The chemical problem at this site is a mixed one. The target offers a helical surface that is mostly greasy, but a lysine sits among the apolar side chains, and polar groups lie close by. A binder has to cover the greasy part snugly and still give the positive charge a partner.

The target is a DUF1858 domain-containing protein from Bacteroidota. The binder is a nanobody, a single antibody domain that reaches its target mainly through three loops, CDR1 to CDR3. Every structure and every verdict on binding below is computed, and no assay has tested any of it. Residues are numbered sequentially along each chain.

Target sequence: MSHKLLMITPKTRVGELLEAYPALEQVLIDISPVFAKLKNPVLRRTVAKVATLQQAAIIGNMPVENLVNHLRLAVGQDQMSESAGDEDYLSANPPEWFHNEAILPHFDATVMINRGENPMNEILSHAKRLSGDQIFELVTPFVPAPIIGILKEKGFQVWSLQALGQVKTYIRKCQE

Starting nanobody: EVQLVESGGGLVQAGGSLRLSCVASGITFRMDLAAWYRQPPGNERDWVATIIGGATFYADSVKGRFTVSRDNAKNTLYLQMNSLEPEDTATYYCWDDDGDIWGQGTLVTVSS

Computed backbone of the complex, before any changes:
Amino acid sequence: MSHKLLMITPKTRVGELLEAYPALEQVLIDISPVFAKLKNPVLRRTVAKVATLQQAAIIGNMPVENLVNHLRLAVGQDQMSESAGDEDYLSANPPEWFHNEAILPHFDATVMINRGENPMNEILSHAKRLSGDQIFELVTPFVPAPIIGILKEKGFQVWSLQALGQVKTYIRKCQE
Amino acid sequence: EVQLVESGGGLVQAGGSLRLSCVASGITFRMDLAAWYRQPPGNERDWVATIIGGATFYADSVKGRFTVSRDNAKNTLYLQMNSLEPEDTATYYCWDDDGDIWGQGTLVTVSS
């Protein structure tokens, strides 16, 4: 079972989603009874392999952003429940490496996420281009835990805070 | 009795187009998921396309070339097949989830 790093977007495939987050099958059924058809193995090996969350939202007769946000919250709630005290993603106190004047690249992924696009490659591209003390400011509508995990694994320093209904995440290359 | 009857198959040259129809009696497609499958000569039955409500889904081999649609007033499922290739040669079957039933099939032969 992969806990990891699937960013849920309108383009995420249902089969992919359920492989990464098996508990979301019941969440989908709770959202709309039409998703109970996912228990049909014929659909699981055909439609679910190709269907995106955008298409699932059409089937469920709802806006795709509502579906995606519900699924993201459920994944975040499961992660918080398993990890009790995961608020260390968010801190009001900036780390010693943070300098406001060093913020150079800025990327607001909120619009891209709301259009159903996956911001992961764009975010990683910005992070790869960092040099020296440059700090990348990323704006998202929620804590981007999968992205934070990838960046920390790649050796970046990361700090996130809540601001005005958004999350700002600051990213710098590790100096050591 | 619930029946599905496919029609519209035939011989067509590569690059050509055909439109298949599947007429249902005793059921309504409006409430169900419906699909097209095909069985190439000597091979297993393969999924082609599915329609659920207003959403359509396609196997990778036919995406962009085939279009599934439904006319609920006529109780008919359609498969528009464009840019046909010899590999599309198969008996095409209509399937309905609610009755878990199949039609008898319509043969499509694509010549090079």

On the target, Val34, Lys37, Val42, Leu43, Thr46, Val47, Val50, Gln55, Ile58 and Ile59 lie in helices, with Asn40 and Ala51 in loops. In the starting model, the binder's Leu33, Trp47 and Phe57 cover apolar parts of this surface, while its Asp97 pairs with the target's Lys37.

## Round 1: p.Ala55Val with p.Asp100Asn

What happens when a CDR2 alanine becomes the larger valine, while a CDR3 aspartate gives up its charge as asparagine?

Result: The pair scores above the starting design and becomes the running best. Ala55 touches only the target's Ile59; Val55 reaches Gln55, Ile58 and Ile59. Residue 100 has no steady target contact in either form. The wider apolar contact probably helps, though the two replacements were not separated.

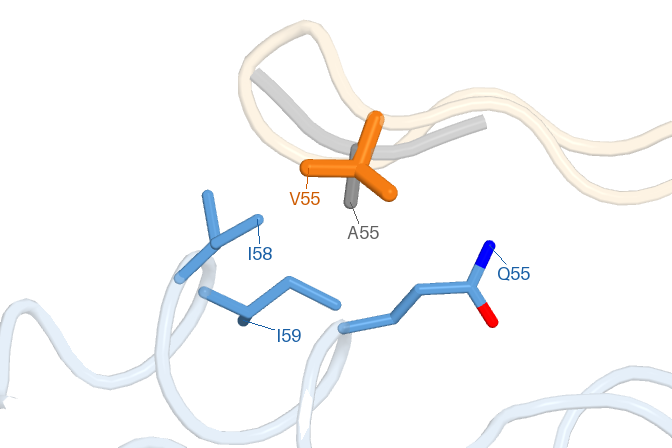
Close-up of p.Ala55Val with the target's Gln55, Ile58 and Ile59; the old side chain is gray, the new one orange and the target's residues blue. The close-ups each come from a single predicted structure, whose polar contacts are dashed; a bond that most other predictions lack is treated as absent in the text.

## Round 2: p.Thr50Phe with p.Phe57Asn

Can an aromatic ring move within CDR2, with threonine 50 becoming phenylalanine and phenylalanine 57 becoming asparagine?

Result: By the score this is far inferior to the running best, which stays in place. Phe50 gains Val50 alongside the target's Val47, which Thr50 already met. Phe57, however, had covered Val47, Val50, Ala51, Gln55 and Ile59, and Asn57 keeps only a faint touch on Gln55. The whole binder also settles differently, and Leu33 leaves Lys37 and Leu43 for Ile59. A small polar side chain seems a poor substitute for the ring at 57, but the round cannot divide the blame.

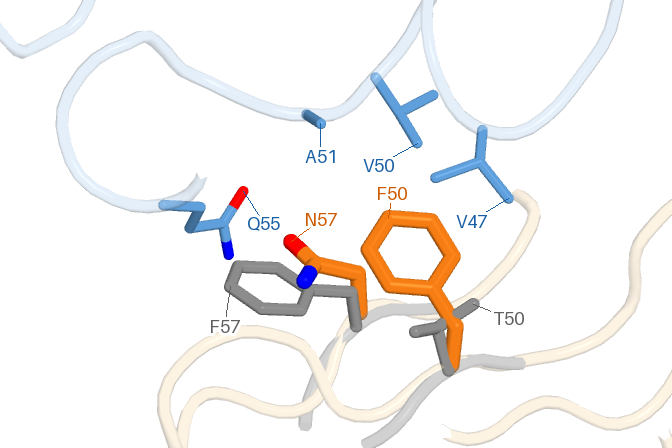
Close-up of p.Phe57Asn and p.Thr50Phe near the target's Val47, Val50, Ala51 and Gln55, with the old binder laid onto the new pose.

## Round 3: p.Tyr58Phe

Does the hydroxyl of tyrosine 58, at the end of CDR2, matter to the interface?

Result: The score is about level with the running best, so the replacement is not carried forward. Tyr58 only grazes the target's Val50, and Phe58 does the same. With so little contact either way, the hydroxyl probably has little to do here.

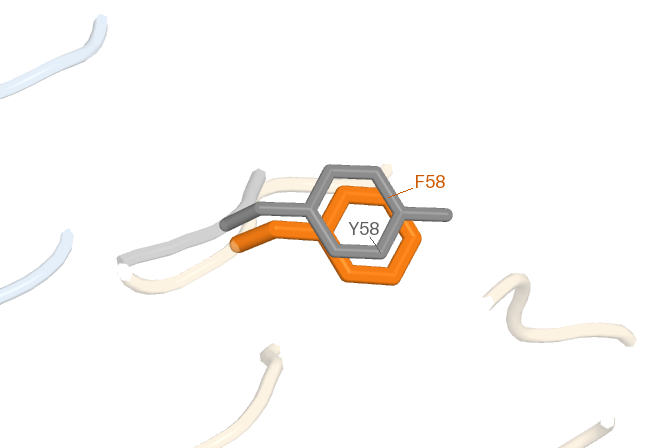
Close-up of p.Tyr58Phe, where no target residue is close enough to be drawn.

## Round 4: p.Gly53Arg

Glycine 53 sits in CDR2 with no side chain at all. What does a long, positively charged arginine do in its place?

Result: It scores above the running best and replaces it. Gly53 had no steady target contact. Arg53 lies against the target's Val34 and Ile59, and its side chain hydrogen-bonds to the backbone of Ile59. The likely gain is reach: a long side chain can offer both apolar surface and a polar end.

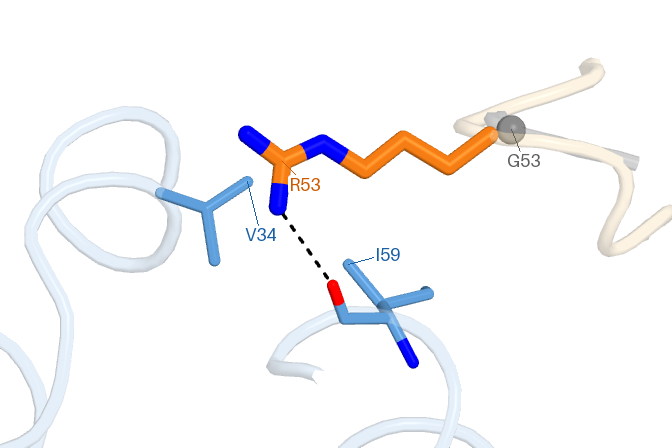
Close-up of p.Gly53Arg with the target's Val34 and Ile59.

## Round 5: p.Ala34Met with p.Ile52His

Here a CDR1 alanine becomes the bulkier methionine, and a CDR2 isoleucine becomes histidine. Does the interface tolerate a polar ring at 52?

Result: The double replacement is superior by the score and becomes the running best. His52 keeps the target's Ile59 but exchanges Val47 for Lys37. Met34, like Ala34, makes no steady target contact. Elsewhere, the binder's Trp47 now meets Val47, Trp95 meets Leu43, and Asp98 forms a salt bridge with Lys37. These added contacts fit the better prediction, but they can't be assigned to either replacement.

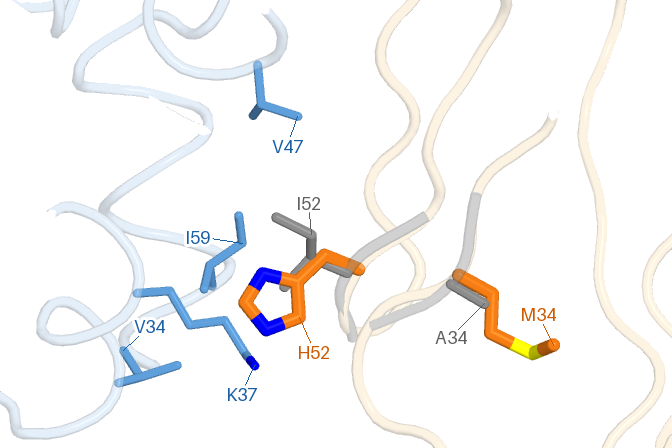
Close-up of p.Ile52His and p.Ala34Met with the target's Val34, Lys37, Val47 and Ile59.

## Round 6: p.Asp32His with p.Leu33Val

Two CDR1 neighbors change together: aspartate 32 loses its negative charge as histidine, and leucine 33 shortens to valine. Does the loop still hold its place?

Result: No; the pair scores far below the running best, which is kept. Leu33 had rested on the target's Lys37 and Leu43, with Asp32 only brushing Lys37. In the new model the binder moves, leaving Val33 lightly against Leu161 and Ala163 and His32 against Leu164. The salt bridge from Asp98 to Lys37 is gone too. Valine's smaller size may weaken the anchor, but the change at 32 clouds that reading.

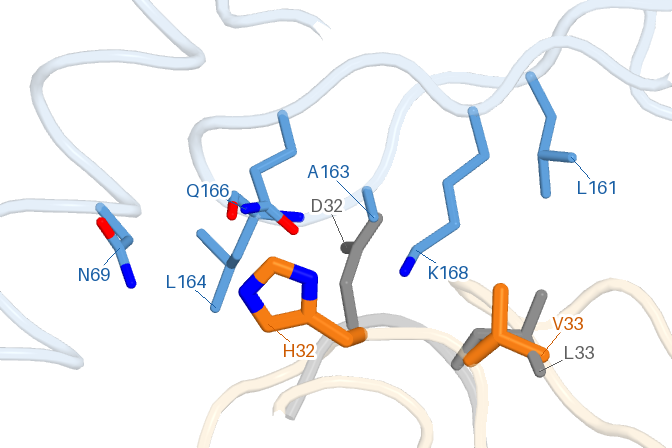
Close-up of p.Leu33Val and p.Asp32His near the target's Asn69, Leu161, Ala163, Leu164, Gln166 and Lys168, with the old binder laid onto the new pose.

## Round 7: p.Leu33Gln

What if leucine 33 alone changes, to a glutamine of similar length but polar character?

Result: This single replacement is expected to hurt binding badly, and the running best stands. Gln33 still lies near the target's Lys37 and Leu43, but only lightly. Contacts elsewhere go as well: Arg53 with Val34, Trp95 with Leu43, and the hydrogen bond from Asp97 to Asn40. A polar side chain is probably a poor match for this greasy contact.

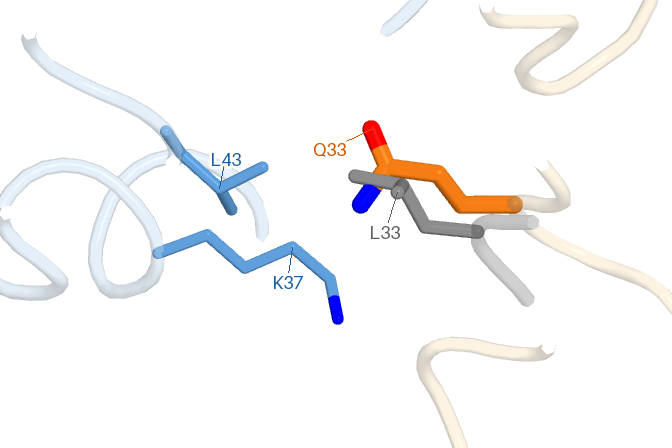
Close-up of p.Leu33Gln with the target's Lys37 and Leu43.

## Round 8: p.Leu33Ile with p.Thr50Ile

Isoleucine is as greasy as leucine but branches closer to the backbone. Can it serve at 33 in CDR1, with a second isoleucine replacing threonine 50 in CDR2?

Result: The pair falls far below the running best, which does not change. Ile33 keeps the target's Lys37 but loses Leu43, while Ile50 holds Val47 just as Thr50 did. Trp47 loses Val47, His52 loses Lys37 and Phe57 loses Gln55. Greasiness alone evidently isn't enough to preserve the prediction, although which isoleucine matters more is unresolved.

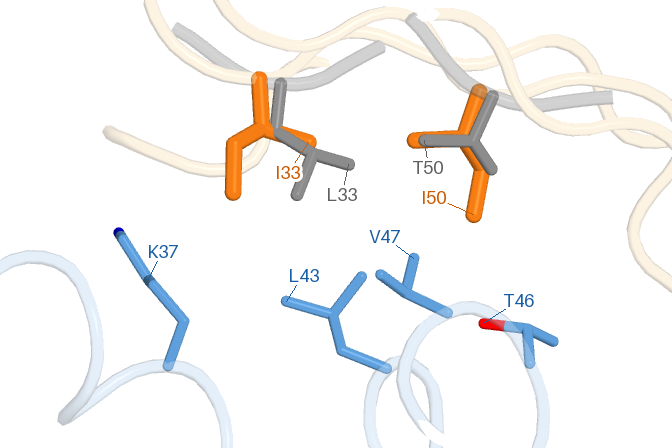
Close-up of p.Leu33Ile and p.Thr50Ile with the target's Lys37, Leu43, Thr46 and Val47.

## Round 9: p.Val55Met with p.Asp97Leu

Valine 55 in CDR2 becomes the longer methionine, and aspartate 97 in CDR3 becomes an uncharged leucine. Can apolar contact stand in for charge?

Result: By the score the answer is a large step down, so the running best remains. Met55 touches the same Gln55, Ile58 and Ile59 as Val55. Asp97 had a salt bridge with the target's Lys37 and a hydrogen bond to Asn40; Leu97 has only nonpolar contact with Lys37, Asn40 and Leu43. Asp32 picks up a salt bridge with Lys37, yet Leu33 loses that lysine. The lost charge at 97 is a plausible cause, not an isolated one.

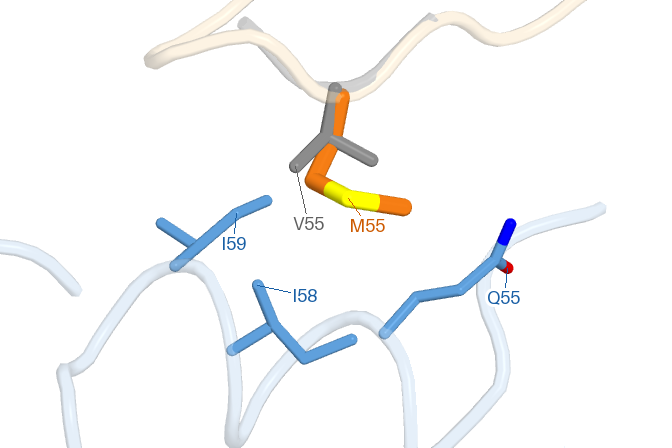
Close-up of p.Val55Met with the target's Gln55, Ile58 and Ile59, with the old binder laid onto the new pose.

## Round 10: p.Phe57Tyr with p.Asp97Leu

The same leucine at 97 now comes with a tyrosine at 57, which keeps the CDR2 ring and adds a hydroxyl. How does this combination fare?

Result: It scores far below the running best, which carries on. The model cannot settle on a placement for this variant, so there are no new contacts to compare. What is at stake is clear from the old ones: Phe57 spans the target's Val47, Val50, Ala51, Gln55 and Ile59, and Asp97 holds Lys37 and Asn40. The tyrosine can't be judged separately.

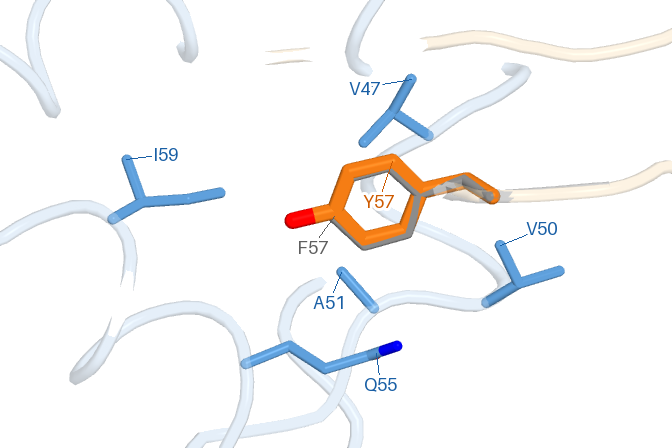
Close-up of p.Phe57Tyr near the target's Val47, Val50, Ala51, Gln55 and Ile59, with the variant laid onto the earlier design's pose.

## Round 11: p.Phe57Leu

Does position 57 need a ring, or will leucine's smaller apolar side chain do?

Result: Leucine is far inferior by the score, and the running best is unchanged. Of the five target residues that Phe57 covers, Leu57 keeps only Gln55. His52 also loses Ile59, and a new salt bridge between Asp32 and Lys37 does not make up the difference. Leucine is probably too small to span the same patch.

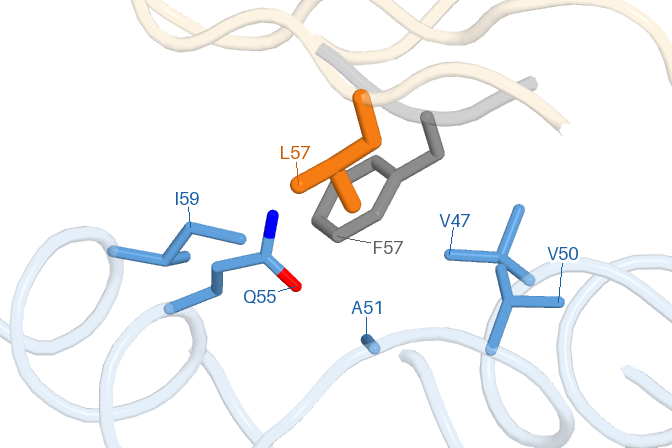
Close-up of p.Phe57Leu with the target's Val47, Val50, Ala51, Gln55 and Ile59.

## Round 12: p.Asp97His

With nothing else altered, can histidine replace the CDR3 aspartate at 97?

Result: The replacement is expected to hurt substantially; the running best holds. His97 still touches the target's Lys37 and Asn40, and still hydrogen-bonds to Asn40. The salt bridge with Lys37 is what disappears. Asp32 forms one instead, without rescuing the score. This points to the negative charge at 97 as the valuable feature.

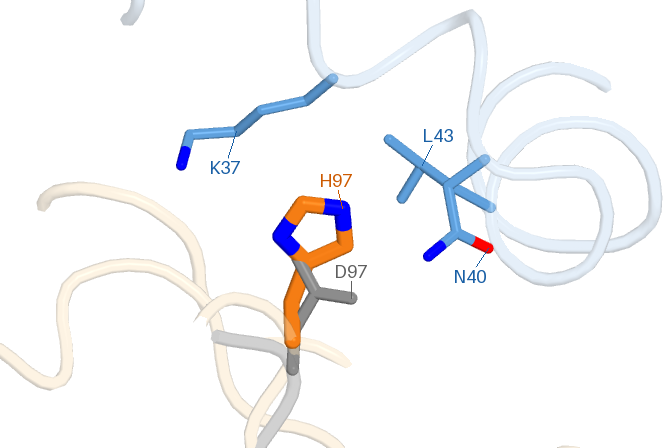
Close-up of p.Asp97His with the target's Lys37, Asn40 and Leu43.

## Round 13: p.Leu33Arg

Arginine is long enough to cross the CDR1 contact at 33, but it carries a positive charge. Is it accepted there?

Result: It scores far below the running best, which is retained. The model finds no dependable position for the variant, so its contacts can't be read. Leu33 normally meets Lys37 and Leu43, and a positive charge next to that lysine would likely be repelled.

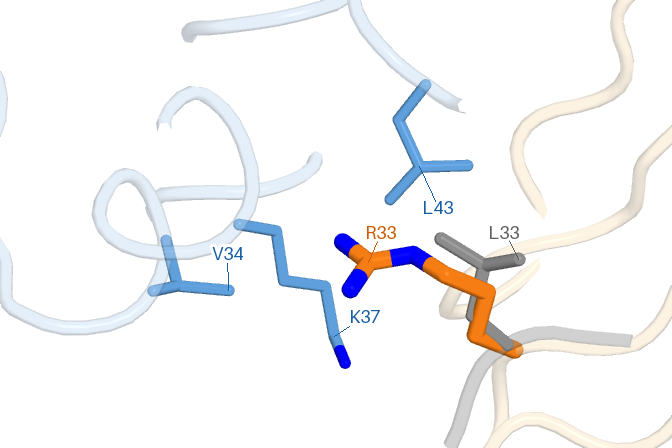
Close-up of p.Leu33Arg near the target's Val34, Lys37 and Leu43, with the variant laid onto the earlier design's pose.

## Round 14: p.Leu33Ile with p.Val55Ser

Isoleucine returns at 33, this time beside a small, polar serine at 55 in CDR2. What does the pair do?

Result: The pair is far inferior by the score, leaving the running best as it was. Again the predicted placement is too uncertain to yield contacts. Both old side chains had apolar partners, Leu33 on Leu43 and Val55 on Ile58 and Ile59. Serine offers less apolar surface, but its share of the loss is unknown.

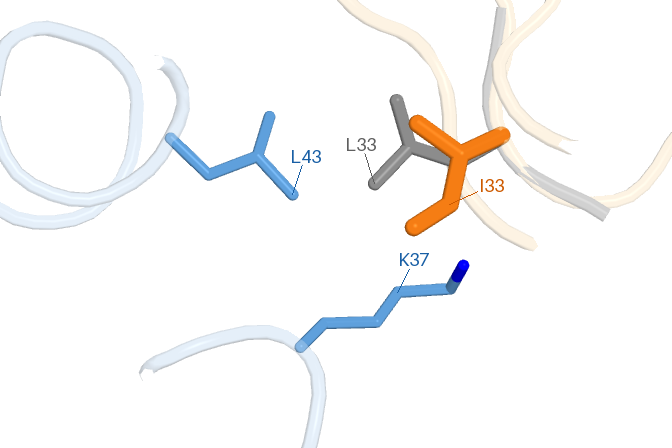
Close-up of p.Leu33Ile near the target's Lys37 and Leu43, with the variant laid onto the earlier design's pose.

## Round 15: p.Leu33Gln with p.Trp95Asn

Glutamine at 33 now joins asparagine at 95, where a CDR3 tryptophan had been. How does the interface respond?

Result: The pair lands far below the running best, which is not replaced. Gln33 again only skims the target's Lys37 and Leu43, and Asn95 has no steady contact where Trp95 had met Leu43. Arg53 loses Val34, and Asp97 loses its hydrogen bond to Asn40. Since glutamine alone already scores far lower, this round says little about tryptophan 95 itself.

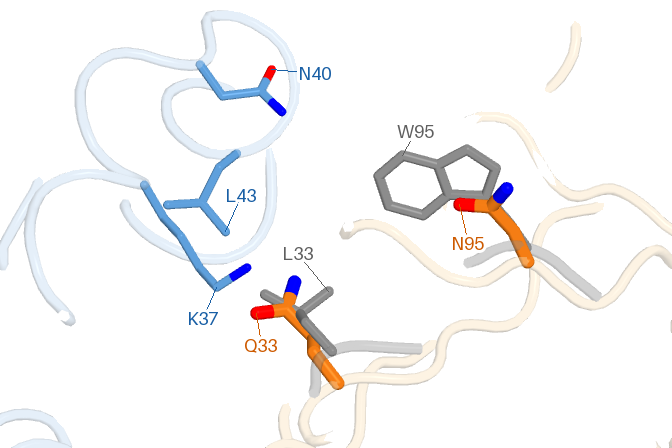
Close-up of p.Leu33Gln and p.Trp95Asn with the target's Lys37, Asn40 and Leu43.

## The best design and what the target wants

The overall best is the design from round 5, with Met34, His52, Arg53, Val55 and Asn100. It scores far above the starting nanobody.

Final nanobody: EVQLVESGGGLVQAGGSLRLSCVASGITFRMDLMAWYRQPPGNERDWVATIHRGVTFYADSVKGRFTVSRDNAKNTLYLQMNSLEPEDTATYYCWDDDGNIWGQGTLVTVSS

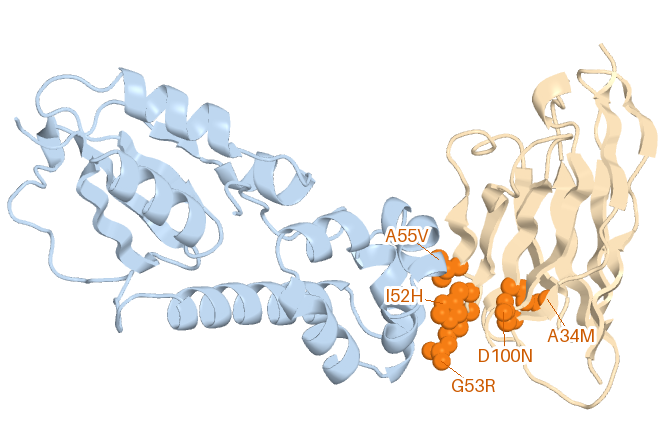
The whole final complex, with the target pale blue, the binder pale orange and the side chains that differ from the start shown as orange spheres.

The predictions favor three firm points on the binder. Position 33 wants leucine, set against the target's Lys37 and Leu43: glutamine and arginine each fail alone, and valine and isoleucine fail in company. Position 57 wants phenylalanine's broad ring over Val47, Val50, Ala51, Gln55 and Ile59; leucine is too little, and tyrosine remains unjudged. Position 97 wants a negative charge for Lys37, since histidine loses ground even while keeping the hydrogen bond to Asn40.

Around these, a long side chain at 53 is favored for reaching Val34 and the backbone of Ile59. Valine at 55 and histidine at 52 belong to pairs that scored higher, so their own worth is less certain. Trp47 and Trp95 supply apolar contact in the final model, but Trp47 was never varied and Trp95 never varied alone.

What the predictions advise against is polarity or positive charge at 33, a smaller side chain at 57, and the loss of aspartate at 97. A new salt bridge from Asp32 did not compensate in any round where it replaced the one from Asp97.